Target, the FDX-ACB domain of the Thermobifida fusca phenylalanine–tRNA ligase beta subunit: STYPVATQDVALVVDASVPAAEVEAALREGAGELLESVRLFDVYTGDQVGEGRKSLAYALRLRAHDRTLTVEETNRIKDAAVAAAAERTGAVLR

Starting antibody Fv, numbered sequentially along each chain: VH: QITLKESGPTLVKPTQTLTLTCTVSGFSLTRYRVNWIRQPPGKALEWLGVIYADGYTGYNAAFMSRLTITKDNSKNQVVLTMNNMDPVDTATYYCARGKKRNGGRYGMYWGQGTLVTVSS VL: DIQMTQSPSSLSASVGDRVTITCKASQDIKWFLAWYQQKPGKAPKLLIYDADNRDTGVPDRFSGSGYGTDFTFTISSLQPEDIATYFCQQYLVLPRTFGQGTKLEIK

Co-folded model of the target and the binder:
């Protein structure tokens, strides 16, 4: 595609026992067809997320084959991805 | 053509286990999640649970202790099992599939429904 | 659980009238809302998804709007075949929850 990529970063807090791959799978399913890639780029286990929990940061790359995505479209895709992760893994947007 | 069809008993006695089968056609269970929803006569729809394409399940906490959803991808069947039925569980039971977008969280395609009556 | 409250619970209108049904969520559900039509003895039929998108094949007279907690479903010019019960549904969180329905009749 010659149309630009829209990038959205999300930071999600989950129980430490939740595999990052499961969160990734939920994000991918929720984002749908316009998701080009999802990549984990940070894991945090400090005081701010609490004992027994971790923060996972993902970069979402969004692209349409036939248009430039609007900010509103990319925000809705991000919302859907986050909602899917919350539903499946208990993830909470940080 | 995408179809879903519920089958199973229409009359169940209190305390018995209900087993309903949703047979699907026109799509693969390896690619789409399937929801179970019920509607008591004259009342609002109640979401029961979902089975994801990869087999992961989600249940309504109100029913979770007695509800199991399973599937057989090769037979195109999704099975609802609900233990310890009570007259308040009398309802039309539906299986439904959503769009691929938004993880199939709403029902775009519905089965015709099957009325299950729970009475002594 | 997120409660979905519809208004009115029933409605009587004439062919050609503009009909408006509202749905209020007890918590912010953003745009995660669908509207269904259900005729007696039939399964629900999806009309509107993601608050404001018509499903394929749904006539232009049906529309939805809203964000957050307050949502509106409109039939711009009521037709005889629109007699049905209409439901909203939230799908931001589990369990999915539905409004109690609005029964629409023709005068």
């Amino acid at each position: 595609s010659t149309y630009p990529v829209a990038t959205q970063d999300v930071a999600l807090v989950v129980d430490a026992s939740v595999p990052a791959a499961e969160v990734e799978a939920a994000l991918r399913e929720g984002a749908g067809e316009l998701l080009e890639s999802v990549r984990l780029f940070d894991v945090y286990t400090g005081d701010q997320v609490g004992e027994g929990r971790k923060s996972l940061a993902y970069a979402l790359r969004l692209r349409a084959h036939d248009r430039t995505l609007t900010v509103e479209e990319t925000n809705r895709i991000k919302d859907a991805a986050v909602a899917a992760a919350a539903e499946r893994t208990g993830a909470v947007l940080r | 053509q995408i179809t879903l069809k519920e089958s199973g008993p229409t009359l169940v006695k209190p305390t018995q286990t209900l087993t309903l089968t949703c047979t699907v056609s026109g799509f693969s269970l390896t690619r789409y999640r399937v929801n179970w929803i019920r509607q008591p006569p004259g009342k609002a729809l109640e979401w029961l649970g979902v089975i994801y394409a990869d087999g992961y399940t989600g249940y309504n906490a109100a029913f979770m202790s007695r509800l199991t959803i399973t599937k057989d991808n090769s037979k195109n069947q999704v099975v609802l099992t609900m233990n310890n039925m009570d007259p308040v569980d009398t309802a039309t039971y539906y299986c439904a599939r959503g769009k691929k977008r938004n993880g199939g969280r709403y029902g775009m395609y519905w089965g015709q429904g099957t009325l299950v009556t729970v009475s002594s | 659980d997120i409660q979905m409250t519809q208004s009115p619970s029933s409605l009587s209108a004439s062919v050609g009238d503009r009909v408006t049904i509202t749905c209020k969520a007890s918590q912010d559900i953003k745009w995660f809302l669908a509207w269904y039509q259900q005729k007696p003895g039939k399964a629900p039929k999806l009309l509107i998804y993601d608050a404001d998108n018509r499903d394929t094949g749904v006539p232009d007279r049906f529309s939805g709007s809203g964000y957050g907690t307050d949502f509106t479903f409109t039939i711009s010019s009521l037709q005889p075949e629109d007699i049905a019960t209409y439901f909203c549904q939230q799908y931001l969180v589990l369990p999915r929850t539905f409004g109690q329905g609005t029964k629409l009749e023709i005068k």

Nothing was assayed; all structures and binding outcomes were model predictions.

## Trial 1

In silico, the affinity of VH p.Gly103Ser + VL p.Leu94Lys declined relative to the starting design, which served as the reference until bettered. VL Lys94 lay against target Glu87, as leucine had, and hydrogen-bonded to its backbone. However, VL Asp50 lost its backbone hydrogen bond to target Arg76, and VH Ser103 found no steady partner.

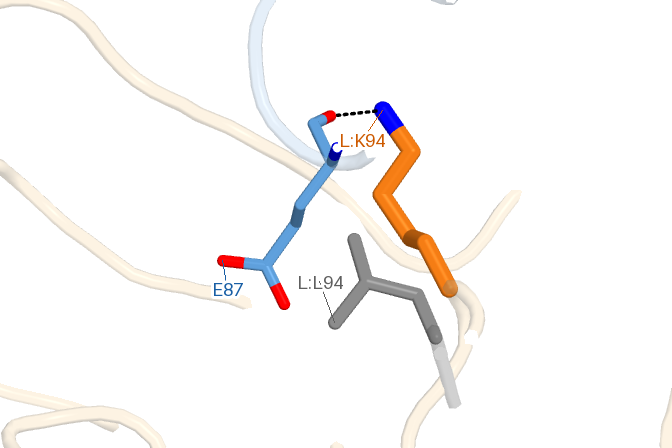
VL p.Leu94Lys beside target Glu87, with the old side chain gray, the new one orange and the target blue. Only one of the repeated predictions is pictured each time, with dashes for its possible hydrogen bonds; the text counts only contacts that most of the models share.

## Trial 2

The predicted grip of VH p.Arg33Lys + p.Asp54Glu + VL p.Phe32Tyr + p.Asp52Gln was looser than before. The pose shifted, and salt bridges from VH position 33 to target Glu87 and VL position 52 to target Arg76 disappeared. VL Tyr32 only grazed target Ala83, where phenylalanine had covered Asp79, Ala80 and Ala83. Conservative replacements could apparently add up to real disruption.

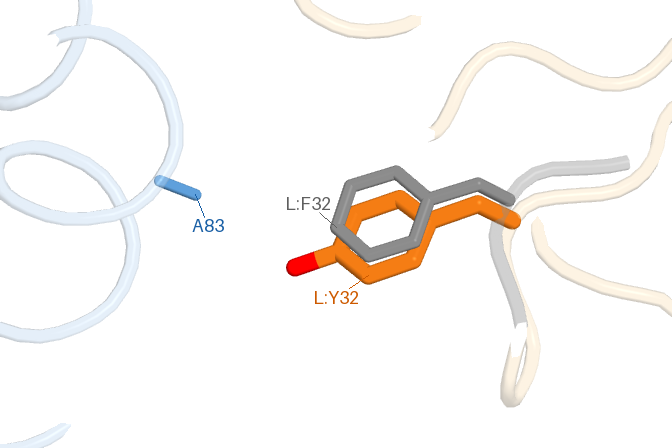
VL p.Phe32Tyr near target Ala83, with the old binder laid onto the new pose.

## Trial 3

By the model's reckoning, VH p.Tyr52Met + p.Asp54Ser + VL p.Asn53Asp + p.Arg96Phe made a far weaker binder than the reference. It could not be placed reliably. Removing the salt bridges from VH Asp54 to target Arg88 and VL Arg96 to target Glu87 may have contributed.

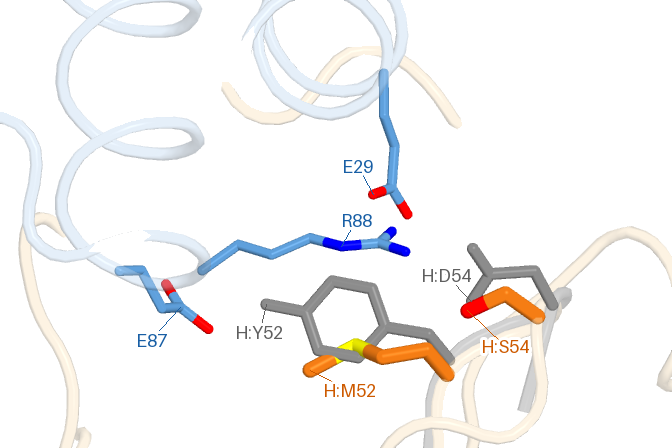
VH p.Tyr52Met + p.Asp54Ser laid onto the earlier pose, with target Glu29, Glu87 and Arg88.

## Trial 4

With VL p.Leu92Pro in place, the target was expected to be held far more weakly. Leucine had only brushed target Ala83, yet the variant had no dependable pose. Proline restricts the backbone and lacks an amide hydrogen, so it may have distorted CDR-L3.

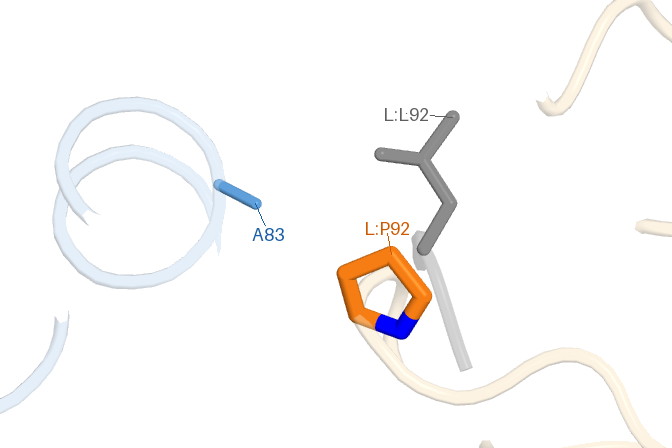
VL p.Leu92Pro laid onto the earlier pose, near target Ala83.

## Trial 5

The computed affinity of VH p.Tyr52Phe + p.Tyr56Ala was on par with the reference, which was retained. VH Phe52 rested on target Arg88, giving up contact with Glu29 and a hydrogen bond to Glu87. VH Ala56 scarcely reached target Arg88, which tyrosine had both packed against and hydrogen-bonded through the backbone. The new packing may have offset these losses.

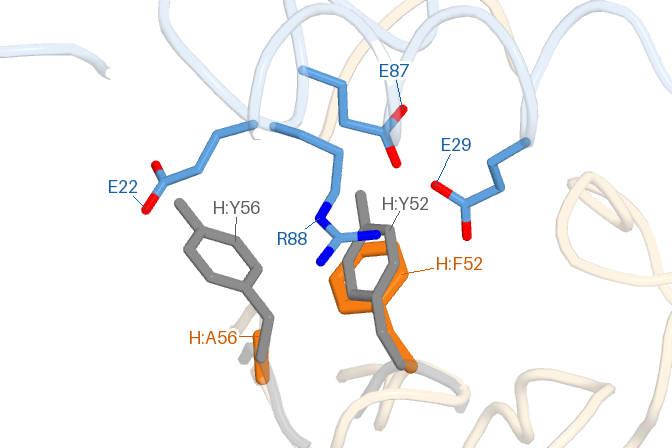
VH p.Tyr52Phe + p.Tyr56Ala with target Glu22, Glu29, Glu87 and Arg88.

## Trial 6

The modelled grip of VH p.Tyr52Phe + VL p.Trp31Phe was far looser than the reference's. VL Phe31 stayed against target Arg76 and Asp79 but lost tryptophan's Ala80 contact and Asp79 hydrogen bond. This time VH Phe52 merely skimmed the target, so both chains gave up contact.

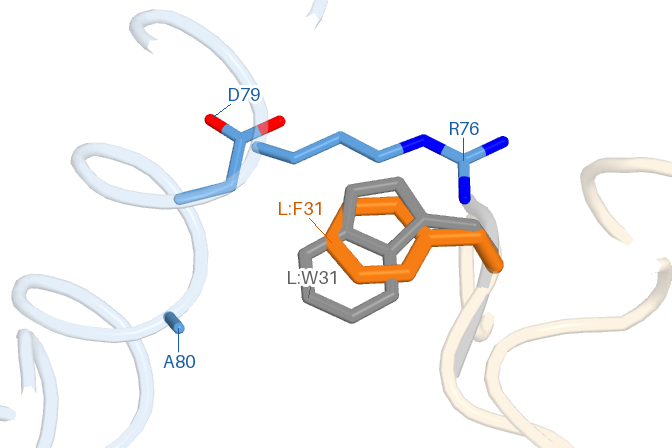
VL p.Trp31Phe with target Arg76, Asp79 and Ala80.

## Trial 7

The model judged VH p.Tyr52Trp + VL p.Trp31Phe a stronger binder, and it became the reference. VH Trp52 packed against target Glu87 and Arg88, although VH Tyr56 lost its hydrogen bond to the Arg88 backbone. Only VH position 52 differed from trial 6, isolating the advantage of tryptophan over phenylalanine. Its larger ring probably covered those long side chains better.

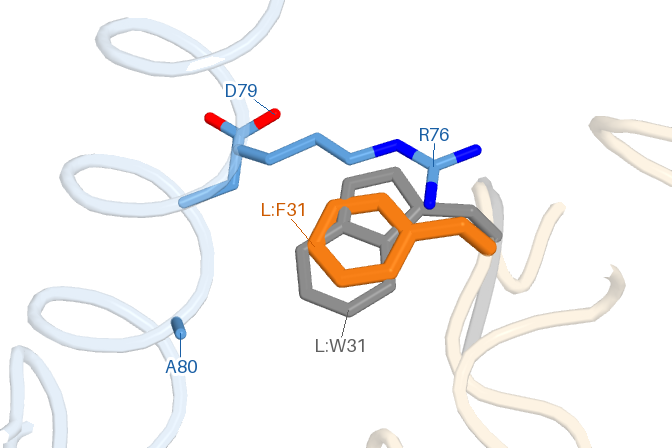
VL p.Trp31Phe beside target Arg76, Asp79 and Ala80.

## Trial 8

With VH p.Arg101His + VL p.Phe32Lys, the target was predicted to be held far more weakly. No trustworthy pose emerged. VH Arg101 had formed a salt bridge with target Glu33, while VL Phe32 had covered target Ala80 and Ala83, a nonpolar patch probably ill suited to lysine's charge.

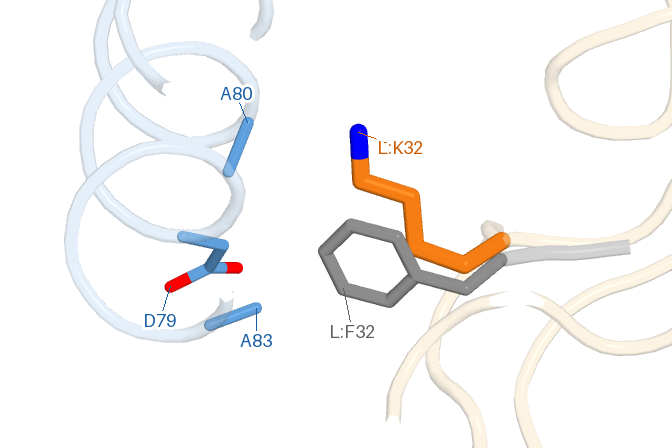
VL p.Phe32Lys laid onto the earlier pose, with target Asp79, Ala80 and Ala83.

## Trial 9

In silico, VH p.Arg101Lys improved affinity over the reference and was carried forward. Lysine gave up the salt bridge to target Glu33 and only grazed Gly30 and Gly32, but VH Asn102 gained a backbone-to-backbone hydrogen bond with target Gly30. The benefit may have come from how the loop settled.

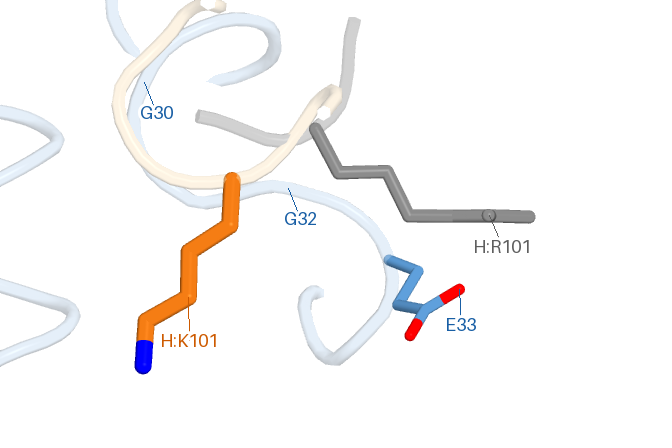
VH p.Arg101Lys with target Gly30, Gly32 and Glu33.

## Trial 10

The predicted grip of VH p.Trp52Arg + p.Lys101Tyr + p.Tyr106Phe + VL p.Phe31Trp was looser than before. VH Arg52 lost tryptophan's contacts with target Glu29 and Glu87 and put a positive charge beside Arg88, probably causing repulsion. VH Tyr101 made only glancing contacts and VH Phe106 no steady ones. VL Trp31 regained target Ala80 and the Asp79 hydrogen bond without rescuing the variant.

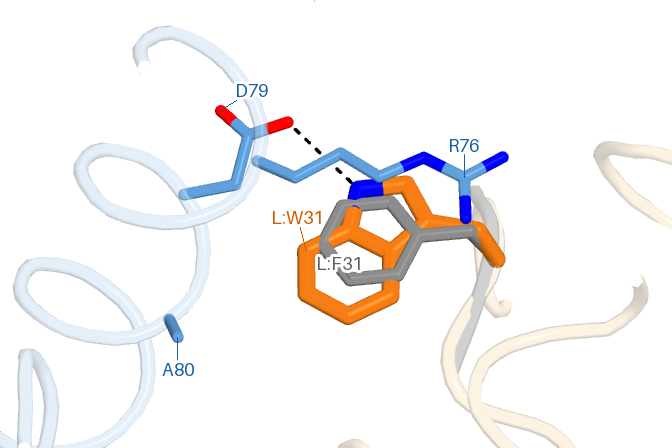
VL p.Phe31Trp with target Arg76, Asp79 and Ala80.

## Trial 11

By the model's reckoning, VH p.Arg33Lys + p.Tyr56Phe + p.Gly58Arg + VL p.Arg96Tyr made a stronger binder, and all four replacements entered the reference. VH Arg58 hydrogen-bonded to the backbone of target Glu87 and Arg88, which glycine had not reached. VH Lys33 kept the salt bridges to target Glu29 and Glu87, and VH Phe56 stayed against Arg88. VL Tyr96 exchanged a salt bridge with target Glu87 for a hydrogen bond and packing, while VH Asn102 lost its bond to Gly30. The added reach of VH Arg58 plausibly helped, but no replacement was tested alone.

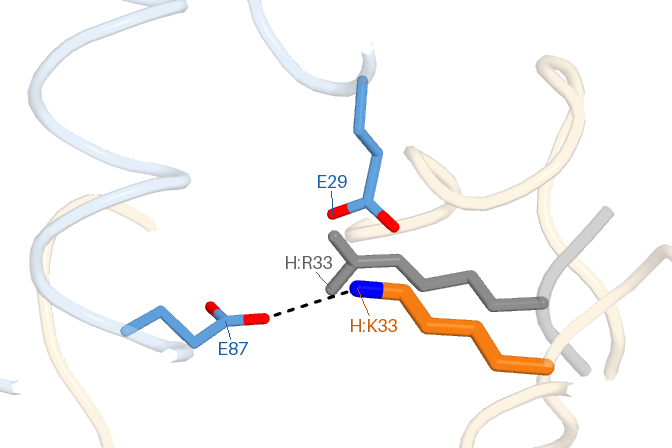
VH p.Arg33Lys with target Glu29 and Glu87.

## Trial 12

With VH p.Arg105His + VL p.Phe31Lys + p.Leu94Asn + p.Tyr96Phe, the expected hold on the target was far weaker. The pose shifted, and target Glu87 lost its salt bridge from VH Arg105 and hydrogen bonds from VL Tyr96 and VH Arg58, though VL Asn94 bonded to its backbone. VL Lys31 paired with target Asp79, but VL Lys30 lost that same pairing.

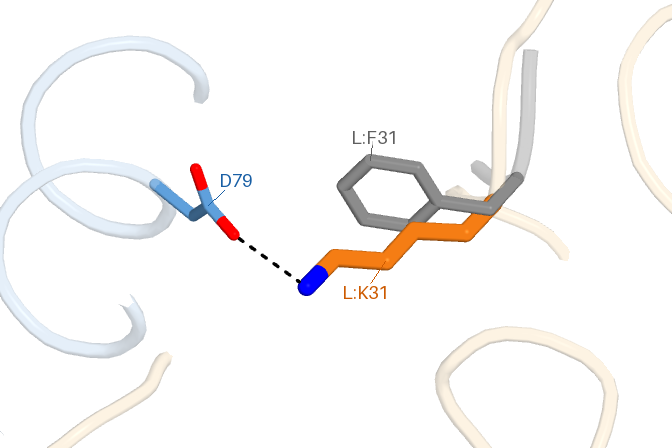
VL p.Phe31Lys near target Asp79, with the old binder laid onto the new pose.

## Trial 13

The computed affinity of VH p.Lys101Val + p.Arg105Gly + VL p.Phe31His + p.Tyr96Phe fell below the reference's. VH Gly105 lost arginine's contacts with target Ala83 and Glu87, and VL Phe96 lacked the hydroxyl that had bonded to Glu87. VL His31 kept target Arg76 but not Asp79, and VH position 101 had no steady contact either way. Stripping partners from target Glu87 was again a likely cost.

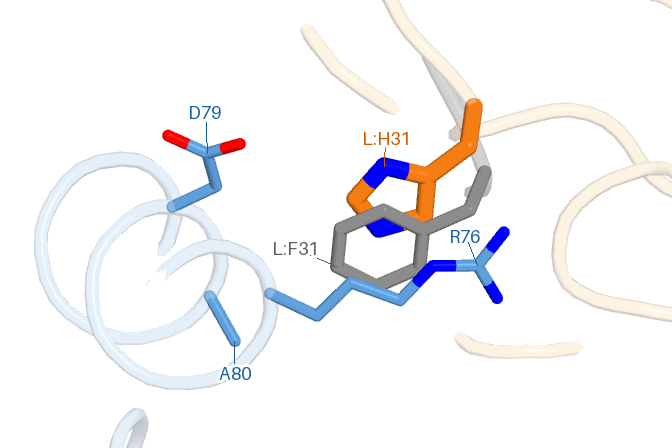
VL p.Phe31His with target Arg76, Asp79 and Ala80.

## Trial 14

The modelled grip of VH p.Asp54Tyr was far looser than before. Tyrosine lay against target Pro19 and Glu22 instead of forming a salt bridge with Arg88, and VH Phe56 also lost its Arg88 packing. This single replacement suggested that the small acidic side chain anchored CDR-H2.

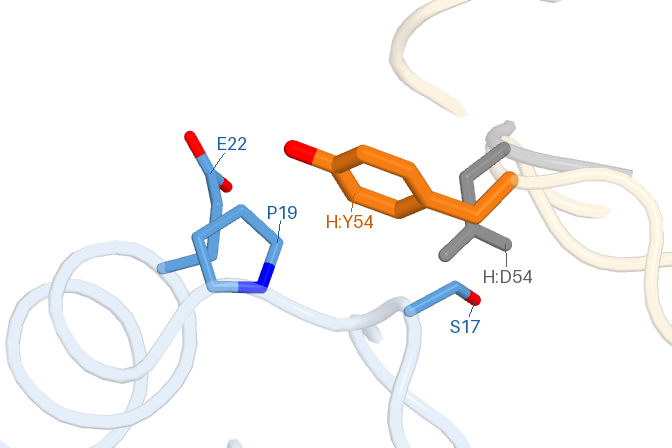
VH p.Asp54Tyr near target Ser17, Pro19 and Glu22, with the old binder laid onto the new pose.

## Trial 15

The model rated VH p.Trp52Asn + p.Arg105Val a far weaker binder than the reference. VH Asn52 hardly reached target Glu87 and Arg88 and lost the hydrogen bond to Glu29. VH Val105 kept neither the packing against target Ala83 nor the Glu87 salt bridge. Both side chains were probably too short, and valine offered no charge.

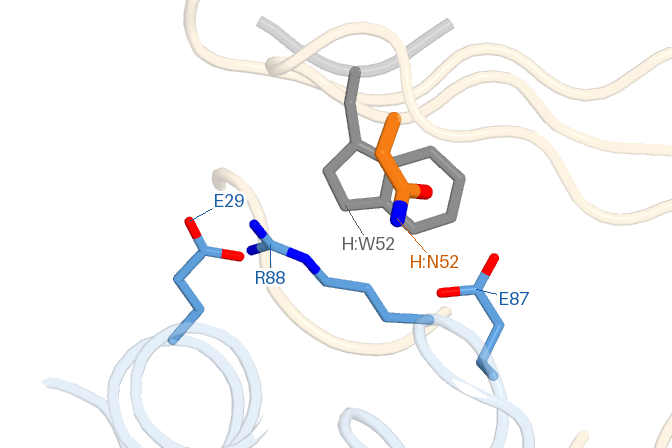
VH p.Trp52Asn with target Glu29, Glu87 and Arg88.

## Trial 16

With VH p.Phe56Glu + VL p.Phe32Tyr, the target was predicted to be held far more weakly. VH Glu56 still met target Arg88 but sat near the like charge of Glu22. VL Tyr32 lost target Asp79 and Ala80, as in trial 2, suggesting that its hydroxyl fitted poorly. The pose shifted, and VL Lys30 and Asp50 lost their bonds to target Asp79 and Arg76, respectively.

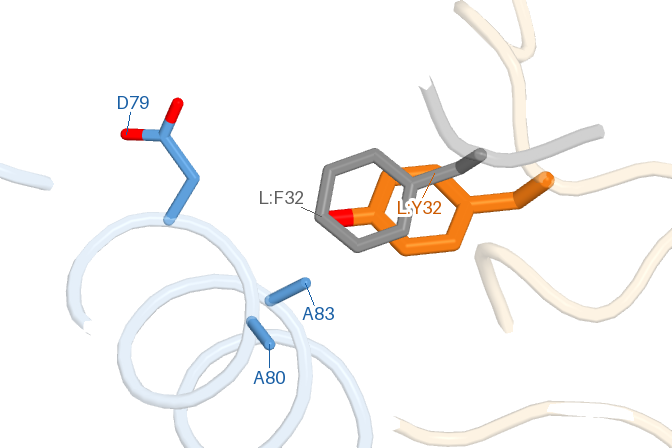
VL p.Phe32Tyr with target Asp79, Ala80 and Ala83.

## Final design

The best design came from trial 11 and was predicted to bind far better than the start, with a confidently modelled interface. It carried VH p.Arg33Lys + p.Tyr52Trp + p.Tyr56Phe + p.Gly58Arg + p.Arg101Lys + VL p.Trp31Phe + p.Arg96Tyr.

Final sequence: VH: QITLKESGPTLVKPTQTLTLTCTVSGFSLTRYKVNWIRQPPGKALEWLGVIWADGFTRYNAAFMSRLTITKDNSKNQVVLTMNNMDPVDTATYYCARGKKKNGGRYGMYWGQGTLVTVSS VL: DIQMTQSPSSLSASVGDRVTITCKASQDIKFFLAWYQQKPGKAPKLLIYDADNRDTGVPDRFSGSGYGTDFTFTISSLQPEDIATYFCQQYLVLPYTFGQGTKLEIK

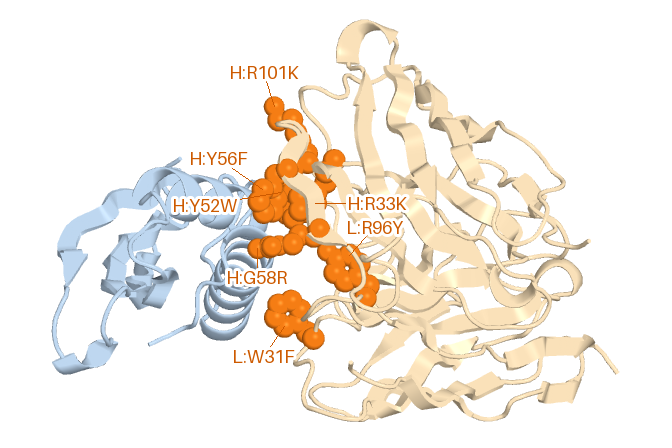
The final complex, with the target pale blue, the binder pale orange and side chains that differ from the start as orange spheres.

## What the predictions favored

Around target Glu29, Glu87 and Arg88, the predictions favored complementary charges supported by aromatic packing. That meant positive side chains at VH 33 and 105, aspartate at VH 54 and tryptophan at VH 52, with hydrogen bonds from VH Arg58 and VL Tyr96 in the best combination. Along target Arg76 to Ala83, they favored phenylalanine at VL 32 and an aromatic ring at VL 31, flanked by salt bridges from VL Lys30 and Asp52.

They disfavored proline at VL 92 and tyrosine at VH 54. Combined replacements also argued against like charges near target Arg88 or Glu22, polar groups at VL 32, and removing several partners of target Glu87 at once.